# Recognition of a C2 domain by a minibinder

The target is a C2 domain of human tandem C2 domains nuclear protein. Its site comprises an exposed strand edge, neighbouring strands and loops, and a short helix.

Target sequence: PPSKISVCHAELELGTCFQAVNSRIQLQILEARYLPSSSTPLTLSFFVKVGMFSSGELIYKKKTRLLKASNGRVKWGETMIFPLIQSEKEIVFLIKLYSRSSVRRKHFVGQIWISEDSNNIEAVNQWK

The 64-residue binder presents a helix and two strands, the second of which pairs with the target's strand edge.

Starting binder sequence: MSPGELEAEAQRERMVRRVRELGREHGSFVVIREATATYDPERNEIWIGFRRRFLEGAPPPDEQ

In silico complex, binder last:
């Protein structure tokens, strides 16, 4: 069977922070660069979907605005807020980048898995 | 370096390691081009920023 694996040059800039005072994780979806382009006159637009998992279970889903790329770049500058679920040892985020050239379909570009584990959270809390 | 700055660097290292581990586990290999840690003493917050490139990973299992 044919392989669906492809090389992607795109870069995604992110920021993460555990906000101890409010028991929340902040995830910044800042910018993507080197995005693929279309050979048609239509300009590609891009968005990011984020799923937060705890113990393998999807707890929250969020997505950014859909923005048109300019010079292979999109700058969302968005902050997503995820409330912590008590007593979880590791929170895992699946972050997916999608493109759209039409309103009807999205196309997967790439993904990354990120974690925020309880040791990081507890270390920050010890300084309050 | 303050204790907050030291912890921020430790968290950066752990996060980079864990991202690579998760990528291997899920066949989603990434190259991290920059990873930074910033401690904000006013809010007692650690921000980890990073930029990564999506790369071809191991072939997915053939489900057929």
């Amino acid at each position: 069977p044919p392989s669906k694996i492809s090389v992607c040059h795109a870069e995604l800039e992110l920021g993460t922070c555990f906000q101890a005072v409010n028991s929340r994780i902040q995830l910044q979806i800042l910018e993507a660069r080197y995005l693929p382009s279309s050979s048609t006159p239509l300009t590609l637009s891009f968005f990011v979907k984020v799923g937060m998992f705890s113990s393998g279970e999807l707890i929250y889903k969020k997505k950014t605005r859909l923005l048109k790329a300019s010079n292979g770049r999109v700058k969302w500058g968005e902050t997503m807020i995820f409330p912590l679920i008590q007593s979880e040892k590791e929170i895992v985020f699946l972050i997916k980048l999608y493109s759209r050239s039409s309103v009807r379909r999205k196309h997967f570009v790439g993904q990354i898995w990120i974690s925020e584990d309880s040791n990081n959270i507890e270390a920050v809390n010890q300084w309050k | 370096m303050s204790p907050g700055e030291l912890e921020a660097e430790a968290q950066r290292e752990r996060m980079v390691r864990r991202v690579r581990e998760l990528g291997r586990e899920h066949g989603s290999f990434v190259v991290i081009r920059e990873a930074t840690a910033t401690y904000d003493p006013e809010r007692n917050e650690i921000w980890i920023g990073f930029r990564r490139r999506f790369l071809e990973g191991a072939p997915p299992p053939d489900e057929q």

Every structure and binding effect described here is a computational prediction, not a measurement. Each trial alters the template, meaning the best design so far. Residues belong to the binder unless identified as the target's.

## Trial 1. p.Ile46Tyr

Upon p.Ile46Tyr, the complex is predicted to form far less readily. Ile46, on the second strand, rests against target Trp127, whereas the variant cannot be placed reliably. The larger, more polar tyrosine may fit poorly there.

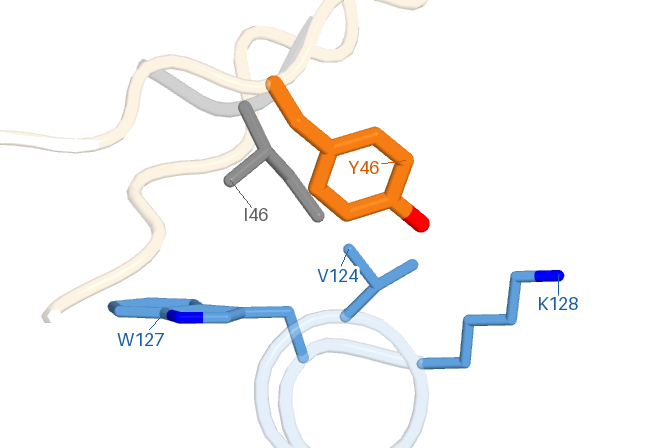
The p.Ile46Tyr change, with the old side chain gray, the new one orange, and target Val124, Trp127 and Lys128 blue. Here and below, any dashes link polar atoms that lie close in one sampled model; some don't hold up in repeat predictions, and the text doesn't count them.

## Trial 2. p.Val19Ala

Under p.Val19Ala, predicted affinity moves upward. Helix residue Val19 lies against target Ile112 and Ile114, while alanine only grazes target Trp113. Arg14 trades a hydrogen bond to target Asn120 for a salt bridge with target Asp117. The helix may settle differently, though the contacts do not clearly explain the gain. This variant becomes the template.

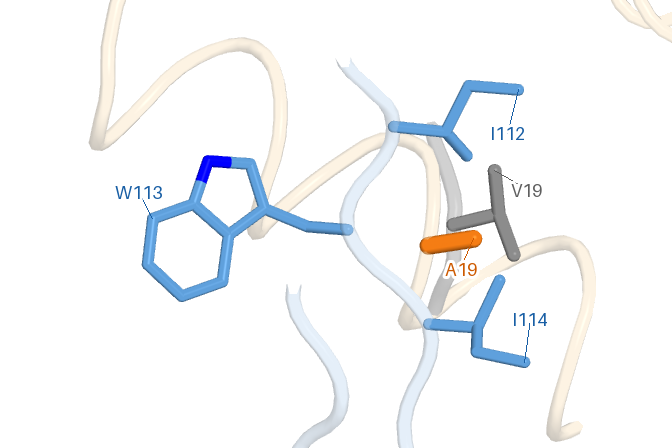
The p.Val19Ala change beside target Ile112, Trp113 and Ile114.

## Trial 3. p.Met15Glu, p.Arg53Ile, p.Leu55Arg

Our model estimates that p.Met15Glu, p.Arg53Ile and p.Leu55Arg together greatly diminish binding. In the template, Met15 meets target Asp117, Arg53 meets target His9 and Glu11, and Leu55 meets target Val7. No dependable complex emerges. Adding an acid beside one target carboxylate and removing a base beside another could both be costly.

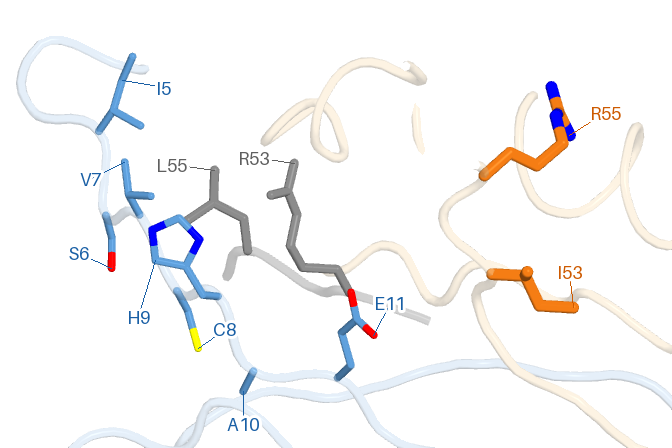
The p.Arg53Ile and p.Leu55Arg changes on the template's pose, with target Val7, His9 and Glu11.

## Trial 4. p.Ala19Ser, p.Leu22Tyr, p.Phe50Arg

Versus the template, the variant with p.Ala19Ser, p.Leu22Tyr and p.Phe50Arg is predicted to bind far worse. Beforehand, Ala19 and Leu22 adjoin target Trp113, and Phe50 pairs with the backbone of target Leu14. The variant's placement is uncertain. All three changes add polarity near a largely nonpolar surface, a plausible shared penalty.

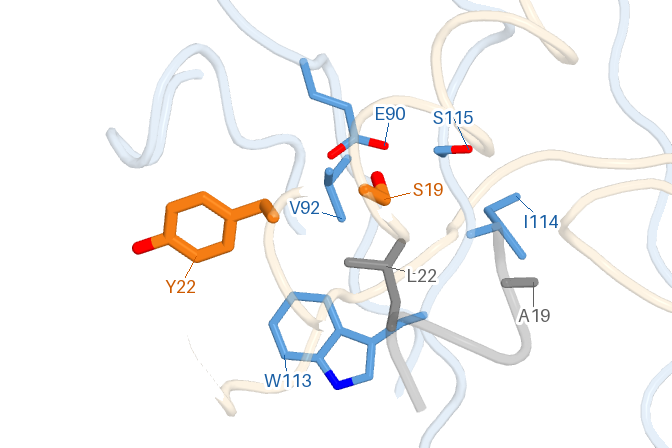
The p.Leu22Tyr and p.Ala19Ser changes on the template's pose, with target Val92, Trp113 and Ile114.

## Trial 5. p.Gln11Arg

Variant p.Gln11Arg gives a large loss in predicted affinity. Helix residue Gln11 lies against target Asp117, but with arginine the binder finds no convincing position. The contacts do not explain this, since a positive charge should suit a neighbouring aspartate.

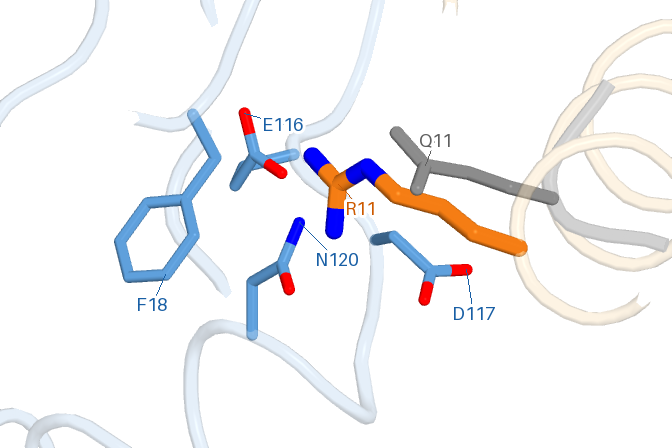
The p.Gln11Arg change on the template's pose, with target Glu116, Asp117 and Asn120.

## Trial 6. p.Ile48Met, p.Phe50Val, p.Leu55Phe

For the variant with p.Ile48Met, p.Phe50Val and p.Leu55Phe, computed affinity declines sharply. Positions 48 and 50 keep their backbone pairing. Loop residue 55 leaves target Val7 for target Gln111 and Trp113, and Ser28 loses its hydrogen bond to that glutamine. The rearrangement may cost more than it returns, but no single change can be blamed.

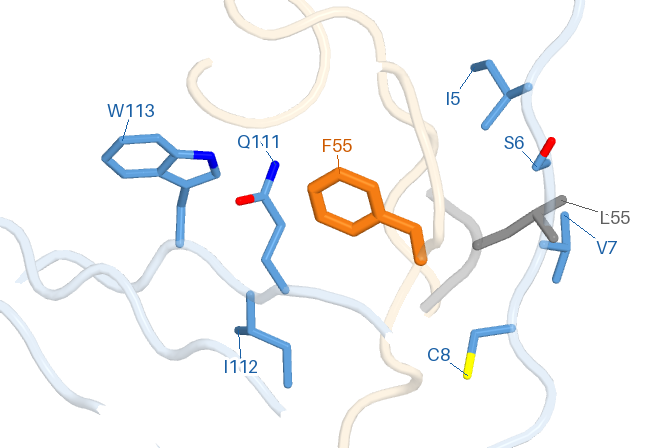
The p.Leu55Phe change with target Val7, Gln111 and Trp113.

## Trial 7. p.Arg33Ala

Upon p.Arg33Ala, the modelled complex forms far less readily. Arg33, on the first strand, makes a salt bridge with target Glu11, whereas alanine has no lasting contact. The binder shifts, and Arg18 loses its bridge to target Glu90. A positive or hydrogen-bonding partner for target Glu11 probably helps position the binder.

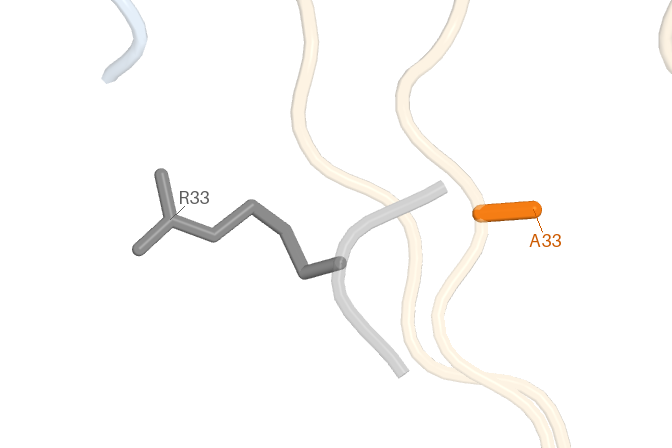
The p.Arg33Ala change, with the template laid onto the variant's pose.

## Trial 8. p.Ile48Val, p.Arg52Phe, p.Pro59Arg

Under p.Ile48Val, p.Arg52Phe and p.Pro59Arg, predicted affinity rises. Arg52 touches target Ile112 and hydrogen-bonds to the backbone of target Trp113. Phenylalanine surrenders that bond but spans target Leu14, Ile112 and Ile114. Val48 keeps the pairing with target Thr16, and position 59 stays clear of the target. Covering the hydrophobic patch is a likely benefit, although it is not tested alone. All three changes enter the template.

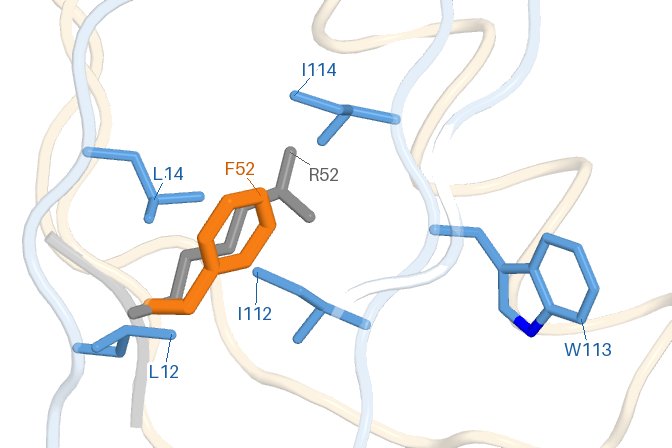
The p.Arg52Phe change among target Leu12, Leu14, Ile112 and Ile114.

## Trial 9. p.Leu6Arg

Our model estimates that p.Leu6Arg leaves binding about the same. Neither side chain at this helix position steadily engages the target, which presumably accounts for the tolerance. A tie does not replace the template.

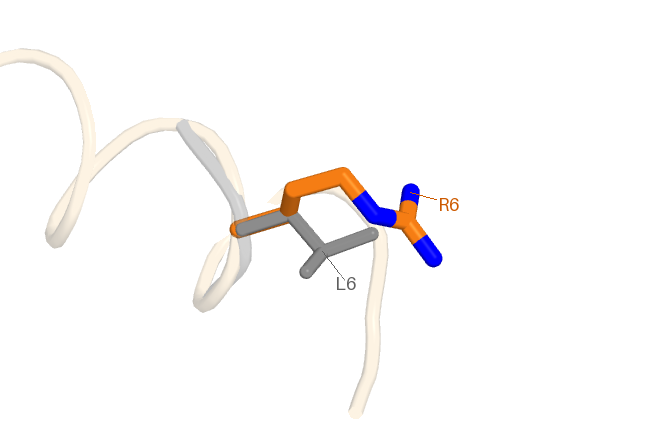
The p.Leu6Arg change, with no target residue near enough to draw.

## Trial 10. p.Ala19Met, p.Glu45Tyr, p.Phe50Ile

Versus the template, the variant with p.Ala19Met, p.Glu45Tyr and p.Phe50Ile is expected to bind about equally well. Met19 reaches target Ile112 and Ile114, while Phe52 loses the latter. Tyr45 hydrogen-bonds to target Asn22, where glutamate bonds to target Gln19, and Ile50 preserves the backbone pairing. These exchanges may cancel.

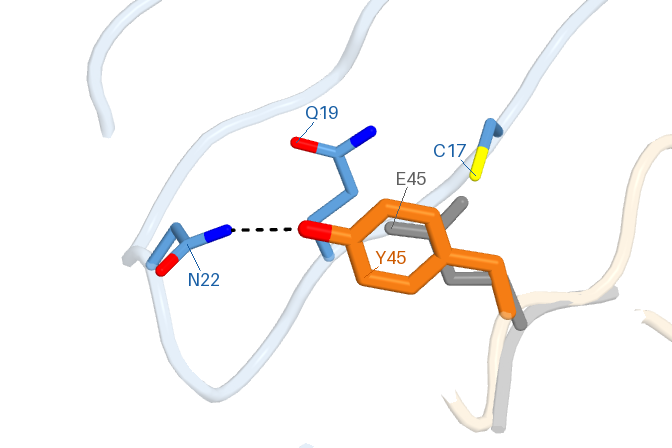
The p.Glu45Tyr change with target Cys17, Gln19 and Asn22.

## Trial 11. p.Ser28Asp, p.Phe50Leu, p.Arg59Pro

Combining p.Ser28Asp, p.Phe50Leu and p.Arg59Pro gives approximate parity in predicted affinity. Asp28 keeps serine's hydrogen bond to target Gln111 but not that to target Trp113. Leu50 retains the backbone bond to target Leu14. Restoring Pro59, still without steady contact, suggests that Arg59 contributes little.

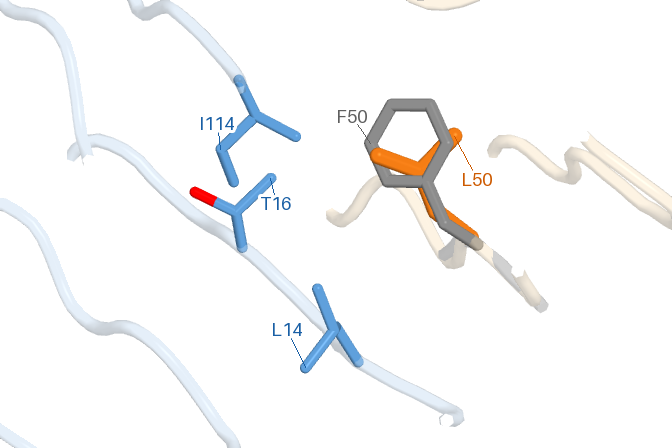
The p.Phe50Leu change with target Leu14, Thr16 and Ile114.

## Trial 12. p.Gln11Phe, p.Ala19Phe, p.Arg33Lys

For the variant with p.Gln11Phe, p.Ala19Phe and p.Arg33Lys, computed affinity holds roughly steady. Phe11 keeps contact with target Asn120 and adds target Val124, while Phe19, like alanine, only skims the surface. Lys33 brushes target Glu11 without the salt bridge, though its retained charge may soften that loss.

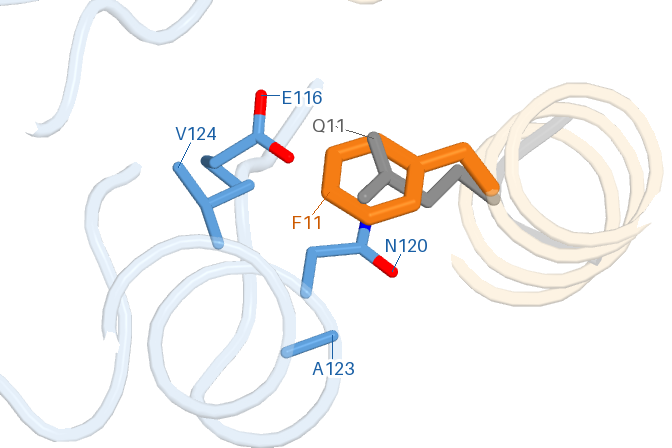
The p.Gln11Phe change with target Asn120, Ala123 and Val124.

## Trial 13. p.Pro3Tyr, p.Arg33Asn, p.Phe50Leu

Upon p.Pro3Tyr, p.Arg33Asn and p.Phe50Leu, the complex is predicted to form about as readily. Tyr3 meets target Trp127 more fully than proline does, and Leu50 maintains the pairing. Asn33 replaces the salt bridge to target Glu11 with a hydrogen bond, so a neutral donor may suffice in this combination.

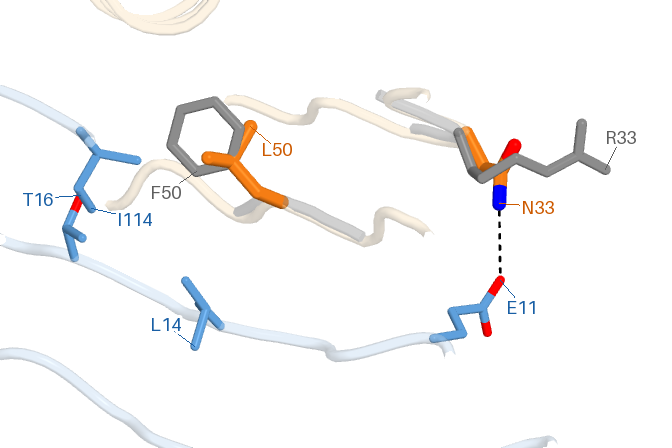
The p.Phe50Leu and p.Arg33Asn changes with target Glu11, Leu14 and Thr16.

## Trial 14. p.Arg14Met, p.Leu22Phe, p.Arg33Asp

Under p.Arg14Met, p.Leu22Phe and p.Arg33Asp, predicted affinity moves downward. Met14 lacks arginine's contacts with target Asn119 and Asn120, and Asp33 puts a negative charge beside target Glu11. The binder shifts, breaking the bridge from Arg18 to target Glu90. Repulsion and lost polar contacts seem to outweigh the wider reach of Phe22.

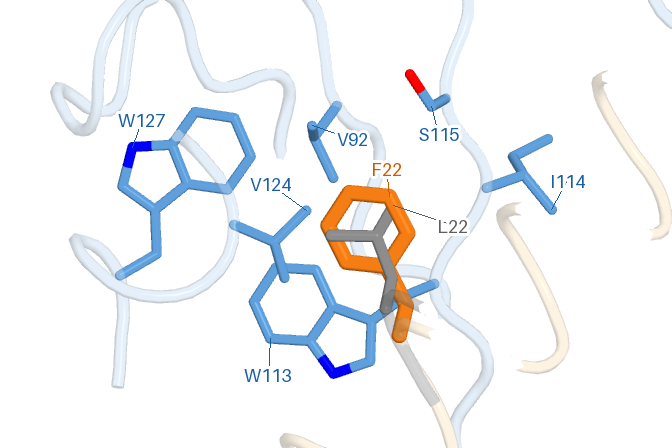
The p.Leu22Phe change with target Val92, Trp113, Ser115 and Val124.

## Trial 15. p.Arg33Trp, p.Glu45Trp, p.Arg51Pro

Our model estimates that p.Arg33Trp, p.Glu45Trp and p.Arg51Pro severely diminish binding. Both arginine bridges to target Glu11 disappear, and Trp45 touches target Gln19 without the former hydrogen bond. Proline, lacking an amide hydrogen, also suits strands poorly. Any of these effects could contribute.

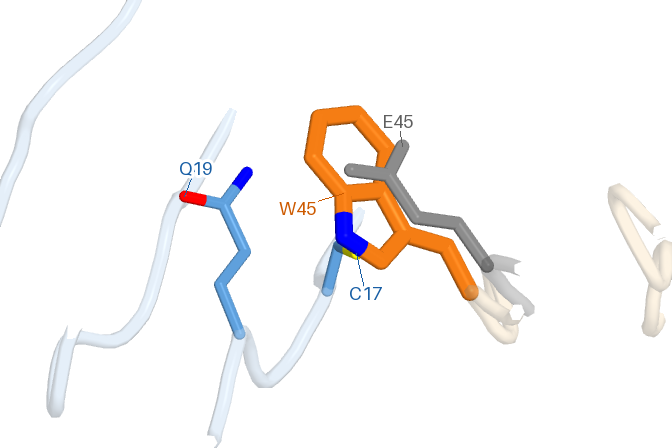
The p.Glu45Trp change with target Cys17 and Gln19.

## Trial 16. p.Ala19Ile, p.Tyr39Asp, p.Phe52Ile

Versus the template, the variant with p.Ala19Ile, p.Tyr39Asp and p.Phe52Ile is predicted to bind about equally well. The binder shifts, and Asp39 loses tyrosine's faint contact with target Trp127. Ile52 keeps target Ile112 but releases target Leu14 and Ile114. Ile19 now lies against both target isoleucines, perhaps compensating.

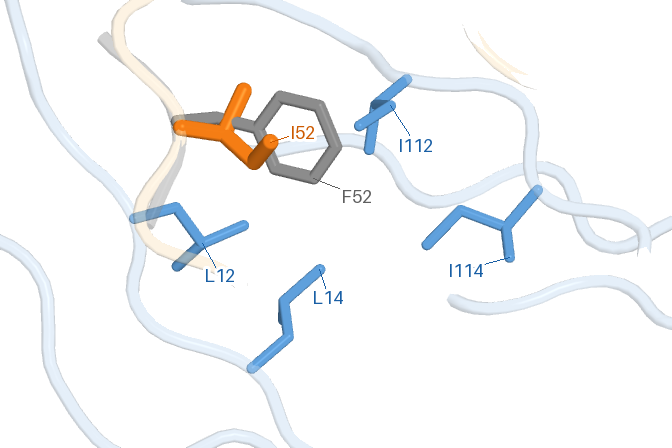
The p.Phe52Ile change with target Leu12, Leu14, Ile112 and Ile114.

## Trial 17. p.Gln11Arg

Variant p.Gln11Arg gives near parity in predicted affinity. Gln11 rests on target Asn120, whereas arginine hydrogen-bonds to it and bridges to target Asp117, without evident benefit. The contrast with trial 5 shows that a change's effect can depend on its template.

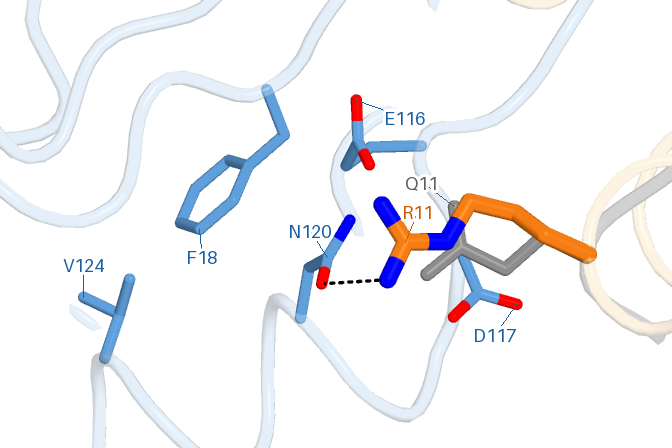
The p.Gln11Arg change with target Glu116, Asp117 and Asn120.

## Trial 18. p.Glu45Arg

For the p.Glu45Arg variant, computed affinity holds about steady. Arginine keeps the contact with target Cys17 and lies along target Gln19 without glutamate's hydrogen bond. These uncharged neighbours apparently accept either charge.

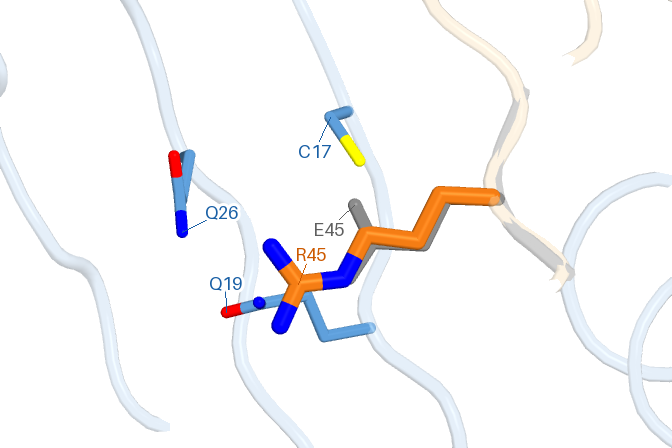
The p.Glu45Arg change with target Cys17, Gln19 and Gln26.

## The resulting design and the target's preferences

The best design comes from trial 8 and carries p.Val19Ala, p.Ile48Val, p.Arg52Phe and p.Pro59Arg. It is predicted to bind far better than the starting binder, through a confidently modelled interface.

Final binder sequence: MSPGELEAEAQRERMVRRARELGREHGSFVVIREATATYDPERNEIWVGFRFRFLEGARPPDEQ

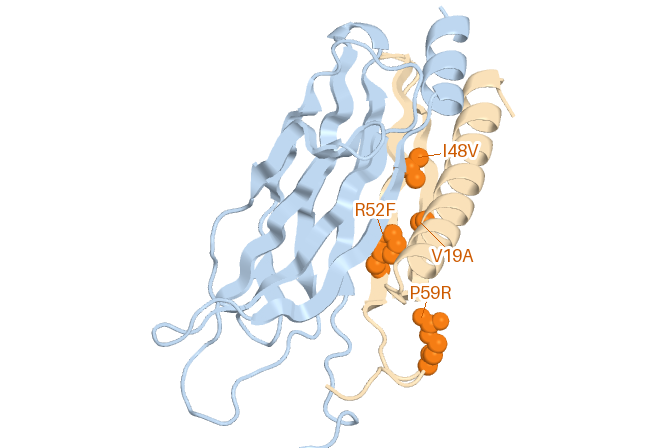
The final complex, with the target pale blue, the binder pale orange and the changed side chains as orange spheres.

The predictions favor a strand whose positions 48, 50, 52 and 54 pair with the backbone of target Thr16, Leu14, Leu12 and Ala10, respectively. Its side chains at these positions are nonpolar, with Phe52 and Phe54 covering the patch around target Ile112 and position 50 accepting phenylalanine, leucine or isoleucine. Trp47 also makes broad contact, although neither it nor Phe54 is varied.

Beside this core, the predictions favor partners for target Glu11: Arg51, and a positive or hydrogen-bond-donating side chain at 33. Alanine is preferred to valine at 19, though larger nonpolar residues are tolerated in combinations. Positions 6 and 45 are permissive, while arginine at 11 depends on context.

The predictions argue against tyrosine at 46 and alanine at 33. Less certainly, because the evidence comes from combined changes, they also disfavor an acid or tryptophan at 33, arginine at 50, proline at 51 and replacement of Leu55.